The starting design is a nanobody that, as modelled, meets its target, a bacterial sensory transduction regulator from Phascolarctobacterium, mainly through CDR2 and CDR3. All structures and binding effects here are computed, not measured.

Target sequence: MMNKKAEVYQKFLEENKINWSDVFEVPKADEVPEESFMHPVVFRSAIGIQGQNLPTMLVIDDSIYVMLQVRVGAGLVKEANKAAVLEHLNALNENYKVFKYYADEAGNIIIESCIPSTDDQFVPQMIHAVIDVIVDHLNSEYPKLMKAVWAE

Starting nanobody: QVQLQESGGGLVQAGGSLTLSCAVSGLTFSRSSMGWFRQAPGKEREFVAAISARLLLTYYTDSVKGRFTISRDNAKNTVFLQMNSLKPEDTAVYYCAAVEKNISLGLNKEDAYDYWGQGTQVTVSS

Computed backbone of the complex, before any changes:
Amino acid sequence: MMNKKAEVYQKFLEENKINWSDVFEVPKADEVPEESFMHPVVFRSAIGIQGQNLPTMLVIDDSIYVMLQVRVGAGLVKEANKAAVLEHLNALNENYKVFKYYADEAGNIIIESCIPSTDDQFVPQMIHAVIDVIVDHLNSEYPKLMKAVWAE
Amino acid sequence: QVQLQESGGGLVQAGGSLTLSCAVSGLTFSRSSMGWFRQAPGKEREFVAAISARLLLTYYTDSVKGRFTISRDNAKNTVFLQMNSLKPEDTAVYYCAAVEKNISLGLNKEDAYDYWGQGTQVTVSS
Repeated sequence: MMNKKAEVYQKFLEENKINWSDVFEVPKADEVPEESFMHPVVFRSAIGIQGQNLPTMLVIDDSIYVMLQVRVGAGLVKEANKAAVLEHLNALNENYKVFKYYADEAGNIIIESCIPSTDDQFVPQMIHAVIDVIVDHLNSEYPKLMKAVWAE
Repeated sequence: QVQLQESGGGLVQAGGSLTLSCAVSGLTFSRSSMGWFRQAPGKEREFVAAISARLLLTYYTDSVKGRFTISRDNAKNTVFLQMNSLKPEDTAVYYCAAVEKNISLGLNKEDAYDYWGQGTQVTVSS
């Protein structure tokens, strides 16, 4: 069963004629108790920039956390560049308000934003405001980040 | 000077297909969201389809969804509208529109766009 916020968001998409590239409900894993299952719905697309498609994902579930994630690059952080890249990401995190950067264990560079939303106070327009801020950010900062990644 | 130039219009029989093109100059195309609108004689101009600049979201009015496909080629600074299964009610002047930013909400509305082409006539005969 689709969670309440995802149902509201689907109606919002229909009213505004918006089509994500892919939409699916995540099935419950056997080891997850039914009372702990959050009924996540995933909306997927990609951000195209400098010839790359950056996987973009929106997850809405029963929790208050509406999660937006962009994988800026896969496997980009290596021992040789780690200090410089992490310093660059820290500077970006200091200067921008609605999202965070981090590097994961596989060396991927991730942008993540959490939009806190109860069922009663869910505002679908906020998702799109945040998306547009992230795209504008990448228009200006993605080339600089890639220079830091490929420096030495 | 921003210029939008539509092409590919013409006369086609019902059930047929046409591809519209809109060549864009004078703006950064890869950062621009693009739309198609149409106006039949005596009617208000209406939204047809749109595609956002960076995020791969597409937009279609209900009457064309499944029949029309919007696409873009950033190397050619061109947006396309593939129109299949054409009906007489698709007869209209088709306008290309542009705004030099990514917009993920509101591309189905005329006021989202700053620049407009001159239009190309599509006539679907029964």

Numbering runs sequentially along each chain, without an antibody scheme. The binder's CDR2 lies along a target strand, pairing backbones with Ala46 and Gly48, then follows the target's Lys17–Trp20 loop, where framework residues Asp62 and Lys65 add polar contacts. CDR3 rests against the target's helices, around Phe12 and from Gln125 to Val135, and CDR1 reaches its Asn139. Each round mutates the parent, meaning the best design so far.

The first round is Arg54Tyr/Leu56Ser, in CDR2. Arg54 touches the target's Gly48, Val135 and Asn139, while the Leu56 backbone bonds to its Ser21, Ser45 and Ala46. Predicted binding is essentially unchanged. Tyrosine reaches the same partners as arginine, and serine keeps the strand bonds, losing the one to Ser21. Backbone bonds need no particular side chain, which may explain the tolerance.

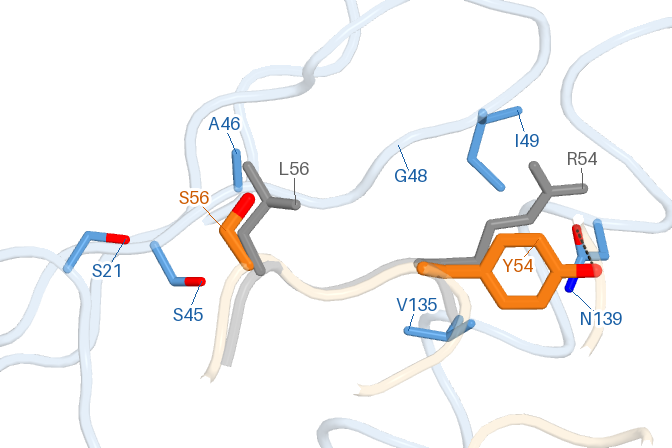
Arg54Tyr/Leu56Ser near the target's Ser45, Gly48, Val135 and Asn139, with old side chains gray, new ones orange and target residues blue. In every panel, a dashed line is a polar contact in that particular model; the text counts only contacts that most of the models share.

Next, Arg54Trp/Leu55Met changes the same arginine and its neighbour, which lies against the target's Ile47, Thr56 and Ile131. With this pair, computed affinity falls sharply. Trp54 keeps the Gly48 backbone pairing but makes no hydrogen bond to Asn139, and Met55 trades Thr56 for Trp20. Crowding is plausible, though these modest contact changes hardly explain so large a loss.

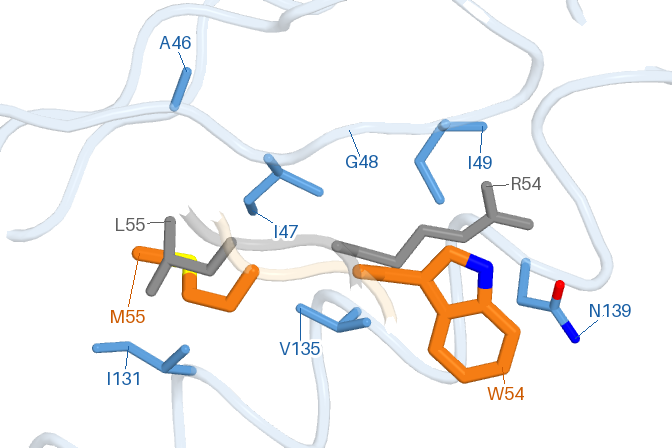
Arg54Trp/Leu55Met beside the target's Ile47, Gly48, Ile131, Val135 and Asn139.

Leu57Ser/Asn102Phe replaces a CDR2 leucine resting on the target's Trp20 and a CDR3 asparagine that touches its Val135 and hydrogen-bonds to Asp132. The binder ends up binding far worse in the prediction, with no reliable placement on the target. Uncovering the tryptophan or forcing a ring against the helix could each be responsible.

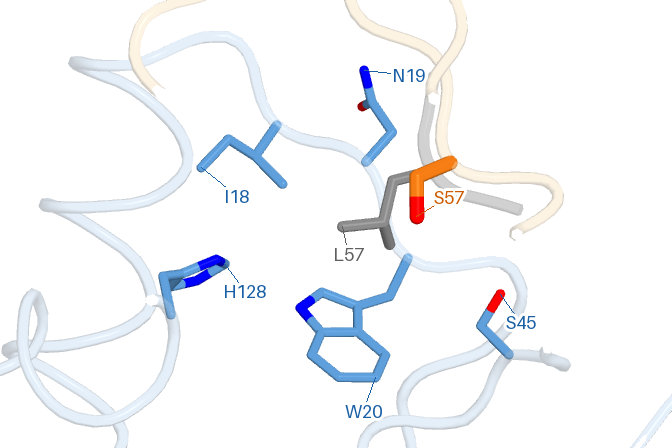
Leu57Ser, with the variant laid onto the parent's pose, near the target's Ile18, Asn19 and Trp20.

Leu57Asn/Thr58Ile alters that leucine along with Thr58, whose backbone bonds to the target's Asn19. This variant is expected to lose much of its affinity, and again no dependable pose emerges. Both pairs put a polar residue at 57, suggesting that Trp20 needs a hydrophobic partner, although neither tests that alone.

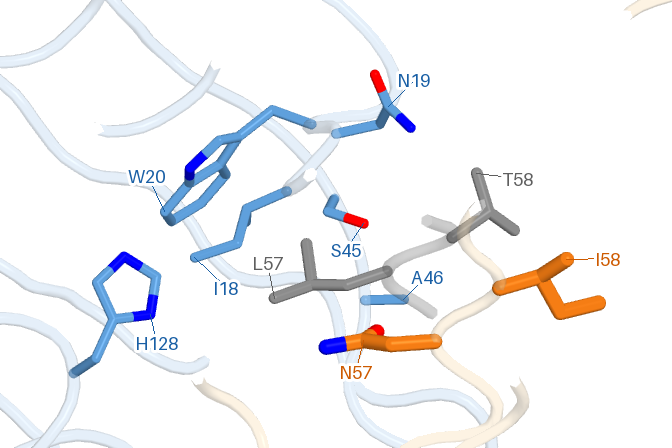
Leu57Asn/Thr58Ile by the target's Ile18, Asn19 and Trp20.

Ala53Ser adds a hydroxyl at a CDR2 position that has no consistent target contact. Relative to the parent, it strengthens the predicted association, and it is carried forward. Ser53 only grazes the target's Val135, while the binder's Asn102 loses its bond to Asp132, so the contacts leave the gain unexplained.

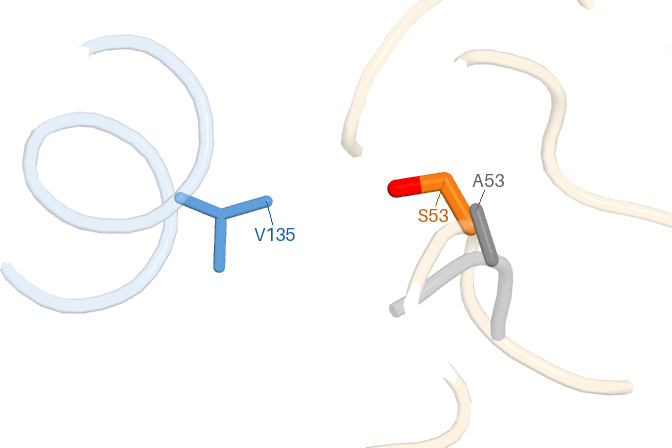
Ala53Ser next to the target's Val135.

Then comes Arg54Gly/Asn102Ser/Ile103Thr. In this parent, Arg54 touches the target's Gly48, Ile49, Val135 and Asn139, Asn102 meets Val135 and Asp136, and Ile103 skims Asp132. Predicted binding improves, and all three mutations are kept. Gly54 retains only the backbone pairing with Gly48, Ser102 and Thr103 make glancing contacts, and the binder's Leu55 now reaches Trp20. Smaller residues may let the loops settle more comfortably, but no single mutation can be credited.

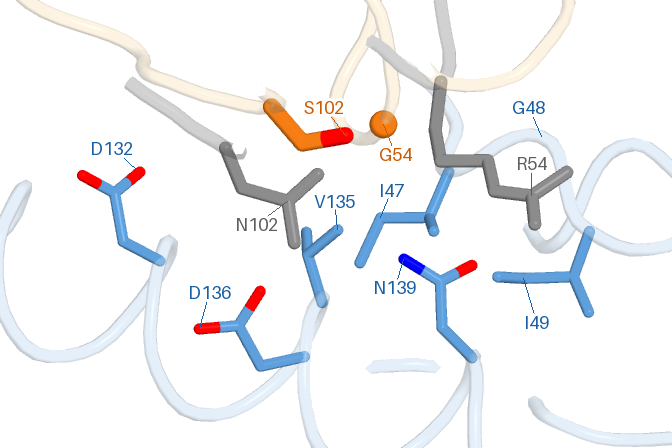
Arg54Gly/Asn102Ser among the target's Gly48, Ile49, Val135, Asp136 and Asn139.

Leu55Ser/Ser102Lys removes a leucine nestled among the target's Trp20, Ser45 to Ile47, Thr56 and Ile131, and lengthens a serine that brushes its Asp132, Val135 and Asn139. With both in place, modelled affinity falls. Ser55 hardly reaches the strand, and the binder's Leu56 leans onto it instead, giving up its backbone pairing with Ala46. Lys102 forms a salt bridge with Asp136, but an exposed ion pair may repay little of the cost of ordering a lysine. Either mutation could account for the drop.

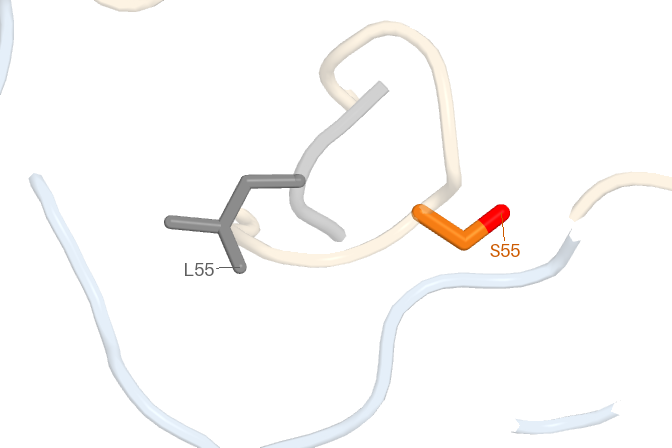
Leu55Ser, with the parent laid onto the new pose and no target residue close enough to draw.

Leu55Gly/Thr103Ile strips that same leucine of its side chain and restores isoleucine where threonine skims the target's Asp132. The binder is predicted to bind better, and this becomes the parent. Leu56 again shifts onto the target's Ser45 and Ala46 at the expense of its Ala46 backbone bond, and Ser53 gains a hydrogen bond to Asn139 as Arg31 loses one. Consecutive glycines may allow a turn that other residues would strain, although Ile103, still only skimming Asp132, could contribute.

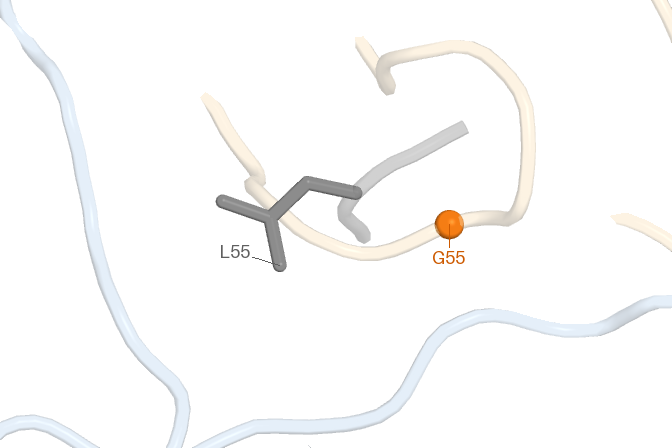
Leu55Gly, with the parent laid onto the new pose and no target residue near enough to show.

Ser104Asn enlarges a CDR3 serine that hydrogen-bonds to the target's His128 and Asp132. The variant is computed to lose affinity heavily. Asparagine keeps those bonds and even adds contact with His128, so the contacts do not explain the loss. Perhaps only a small side chain sits against this helix without strain.

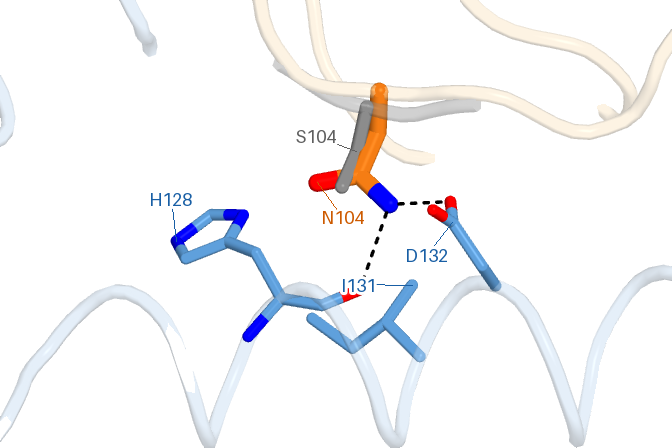
Ser104Asn against the target's His128, Ile131 and Asp132.

In CDR1, Ser30Lys replaces a residue that just brushes the target's Asn139. It leaves the predicted association much as it was, and the parent stays. Lysine bonds to the Asn139 backbone, but at the rim of the interface water probably serves about as well.

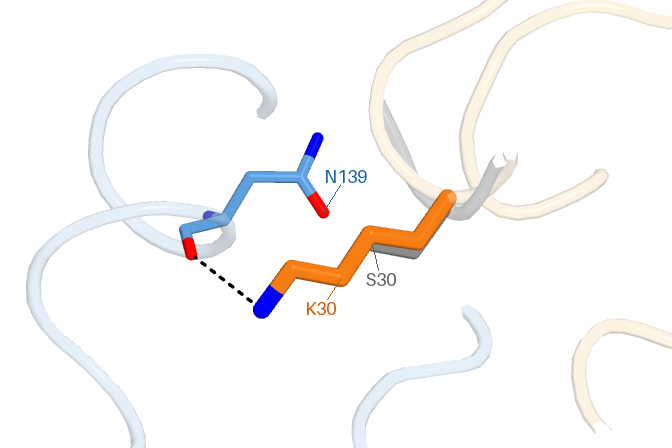
Ser30Lys near the target's Asn139.

Next door, Arg31Gln removes the charge from a side chain lying against the target's Asn139. Predicted binding is again about the same, and the mutation is not adopted. Glutamine makes the same contact, suggesting that the charge matters little here.

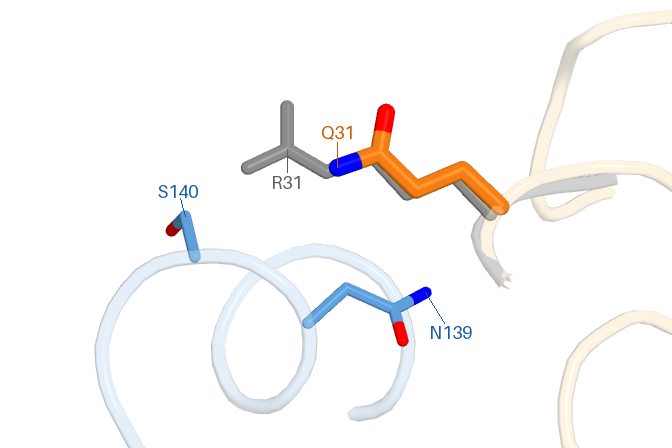
Arg31Gln beside the target's Asn139 and Ser140.

Gly55Ala/Thr58Trp enlarges the glycine that skirts the target's Ser45 and Ala46 and the threonine whose backbone holds its Asn19. With this pair, affinity is expected to fall. Trp58 preserves the backbone bonds and adds contact with Ser21, while Ala55 gains nothing. A methyl group could strain the turn, but the tryptophan's effect cannot be separated out.

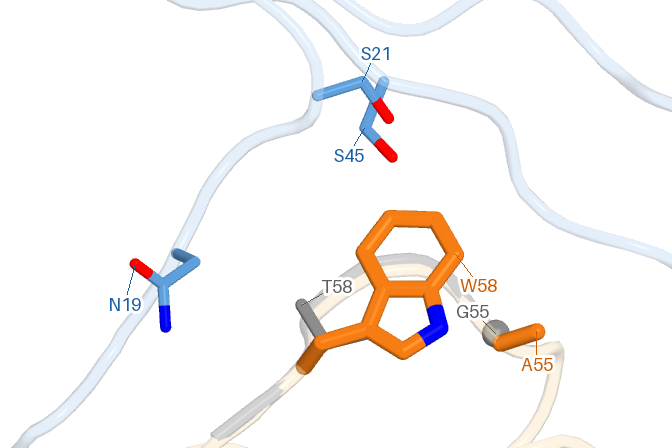
Gly55Ala/Thr58Trp with the target's Asn19, Ser21 and Ser45.

Arg31Leu/Tyr59Lys/Leu105Ala spans all three CDRs. Arg31 rests on the target's Asn139, Tyr59 on its Lys17 and Ile18, and Leu105 on its Phe12, Gln125 and His128. The binder ends up with far worse predicted binding and no trustworthy pose. Losing both the ring and the Leu105 side chain probably removes important packing, and Lys59 would put like charge beside the target's Lys17.

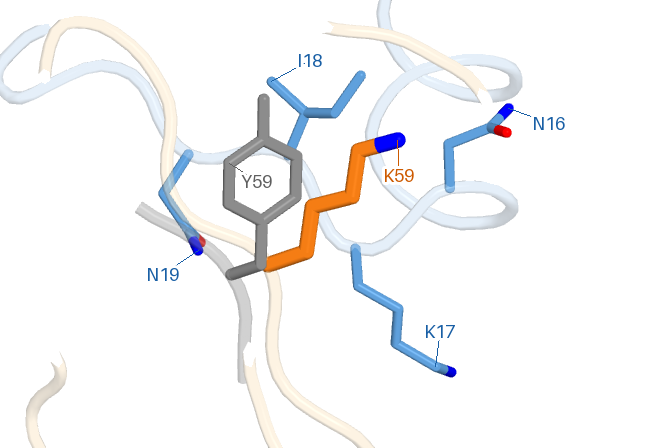
Tyr59Lys alongside the target's Asn16, Lys17, Ile18 and Asn19.

Gly54Ser/Leu105Arg changes the glycine paired with the target's Gly48 and the leucine against its Phe12, Gln125 and His128. This variant is predicted to lose a great deal of affinity, and it too cannot be placed with confidence. A long, charged arginine seems ill suited to the patch around Phe12, though the serine may share responsibility.

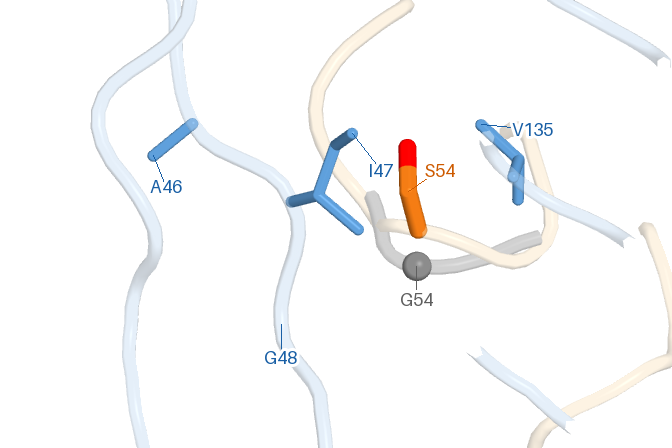
Gly54Ser, with the variant laid onto the parent's pose, near the target's Ile47, Gly48 and Val135.

Ser30Thr/Tyr59Asn alters the serine at the edge of the target's Asn139 and the tyrosine covering its Lys17 and Ile18. The pair weakens the modelled association. Thr30 remains peripheral. Asn59 still touches both loop residues and bonds to the target's Asn16 backbone, but the binder's Asn108 loses contact with Lys17. A small amide likely covers that loop less well than an aromatic ring.

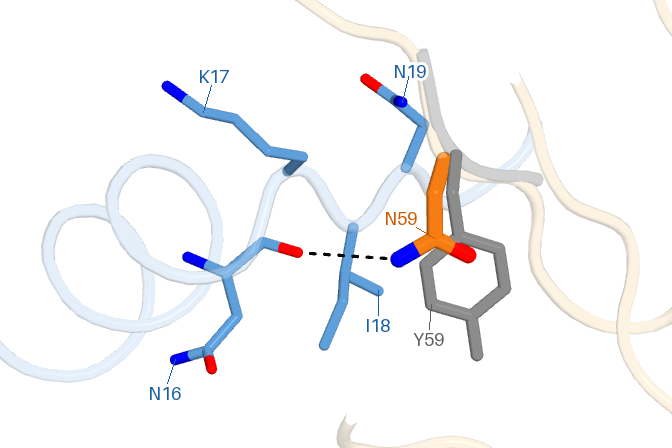
Ser30Thr/Tyr59Asn at position 59, beside the target's Asn16, Lys17 and Ile18.

Ser30Leu/Leu57Val changes that peripheral serine again, together with the leucine now lying on both the target's Ile18 and Trp20. Predicted binding is greatly reduced. Valine keeps both partners, the Leu30 backbone bonds to Asn139, and Arg31 gains a salt bridge with Asp136, but Asn108 again leaves Lys17. Since position 30 has accepted lysine, the shorter, β-branched valine is the likelier cause.

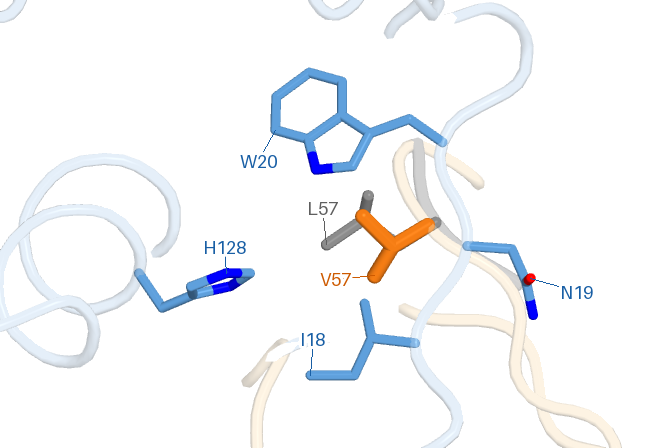
Leu57Val against the target's Ile18, Asn19 and Trp20.

Ser30Gly/Gly54Ser removes the side chain grazing the target's Asn139 and adds one at the position paired with its Gly48. Computed affinity holds about steady, so the parent stays. Gly30 has no lasting contact, while Ser54 keeps the pairing and touches Ile47 and Val135. That serine is tolerated here points to Leu105Arg as the main cause of the earlier loss.

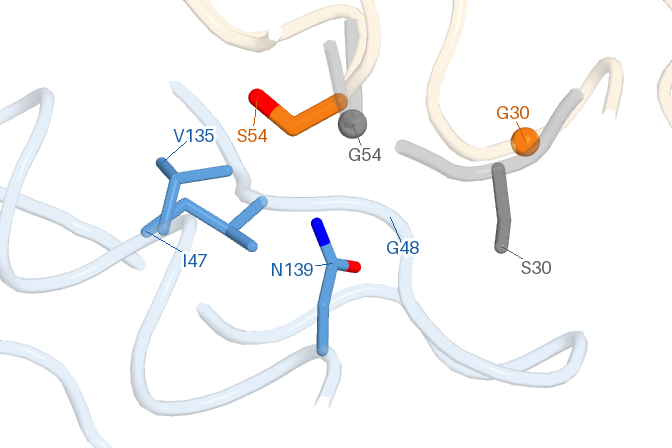
Ser30Gly/Gly54Ser near the target's Ile47, Gly48, Val135 and Asn139.

Leu57Ile swaps the leucine on the target's Ile18 and Trp20 for its isomer. The binder is predicted to bind worse. Isoleucine keeps both partners and adds Asn19, but Ser53 and Ser102 lose their bonds to Asn139 and Asn108 leaves Lys17, despite new bonds from CDR1. Branching close to the backbone may shift how the binder sits, so shape seems to matter as well as hydrophobicity.

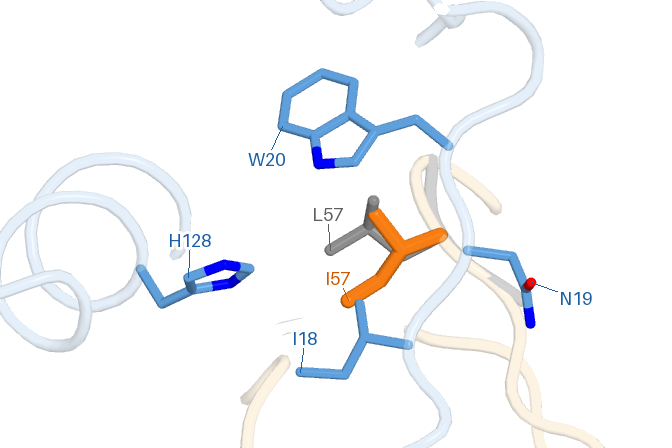
Leu57Ile beside the target's Ile18, Asn19 and Trp20.

The best design overall is the one produced by Leu55Gly/Thr103Ile. It differs from the start by Ala53Ser/Arg54Gly/Leu55Gly/Asn102Ser, has a confidently modelled interface, and is predicted to bind far better.

Final nanobody: QVQLQESGGGLVQAGGSLTLSCAVSGLTFSRSSMGWFRQAPGKEREFVAAISSGGLLTYYTDSVKGRFTISRDNAKNTVFLQMNSLKPEDTAVYYCAAVEKSISLGLNKEDAYDYWGQGTQVTVSS

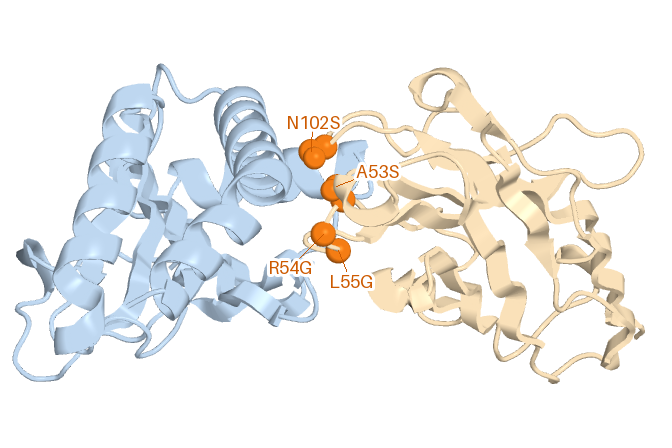
The whole final complex, with the target pale blue, the binder pale orange and the side chains that differ from the start as orange spheres.

For this target, the predictions favor a compact CDR2 whose backbone bonds to the target's Gly48, Ser45 and Asn19. Glycines at binder positions 54 and 55 suit that arrangement, with Leu56 covering the strand and Ile131, though serine is also tolerated at 54. The target's Lys17–Trp20 loop is best served by leucine at 57 and tyrosine at 59, with Asp62 and Lys65 supplying polar partners. Along the helices, the predictions favor serines at 53 and 102 to bond with Asn139, serine at 104 for His128 and Asp132, and leucine at 105 against Phe12. Positions 30 and 31 look fairly permissive.

They argue against polar or β-branched residues at 57 and asparagine at 104. On the weaker evidence of combined mutations, they also disfavor losing the ring at 59, shrinking or charging 105, and adding bulk at 102. Extra hydrogen bonds and salt bridges repeatedly come without a predicted gain, so here fit appears to matter more than added contact.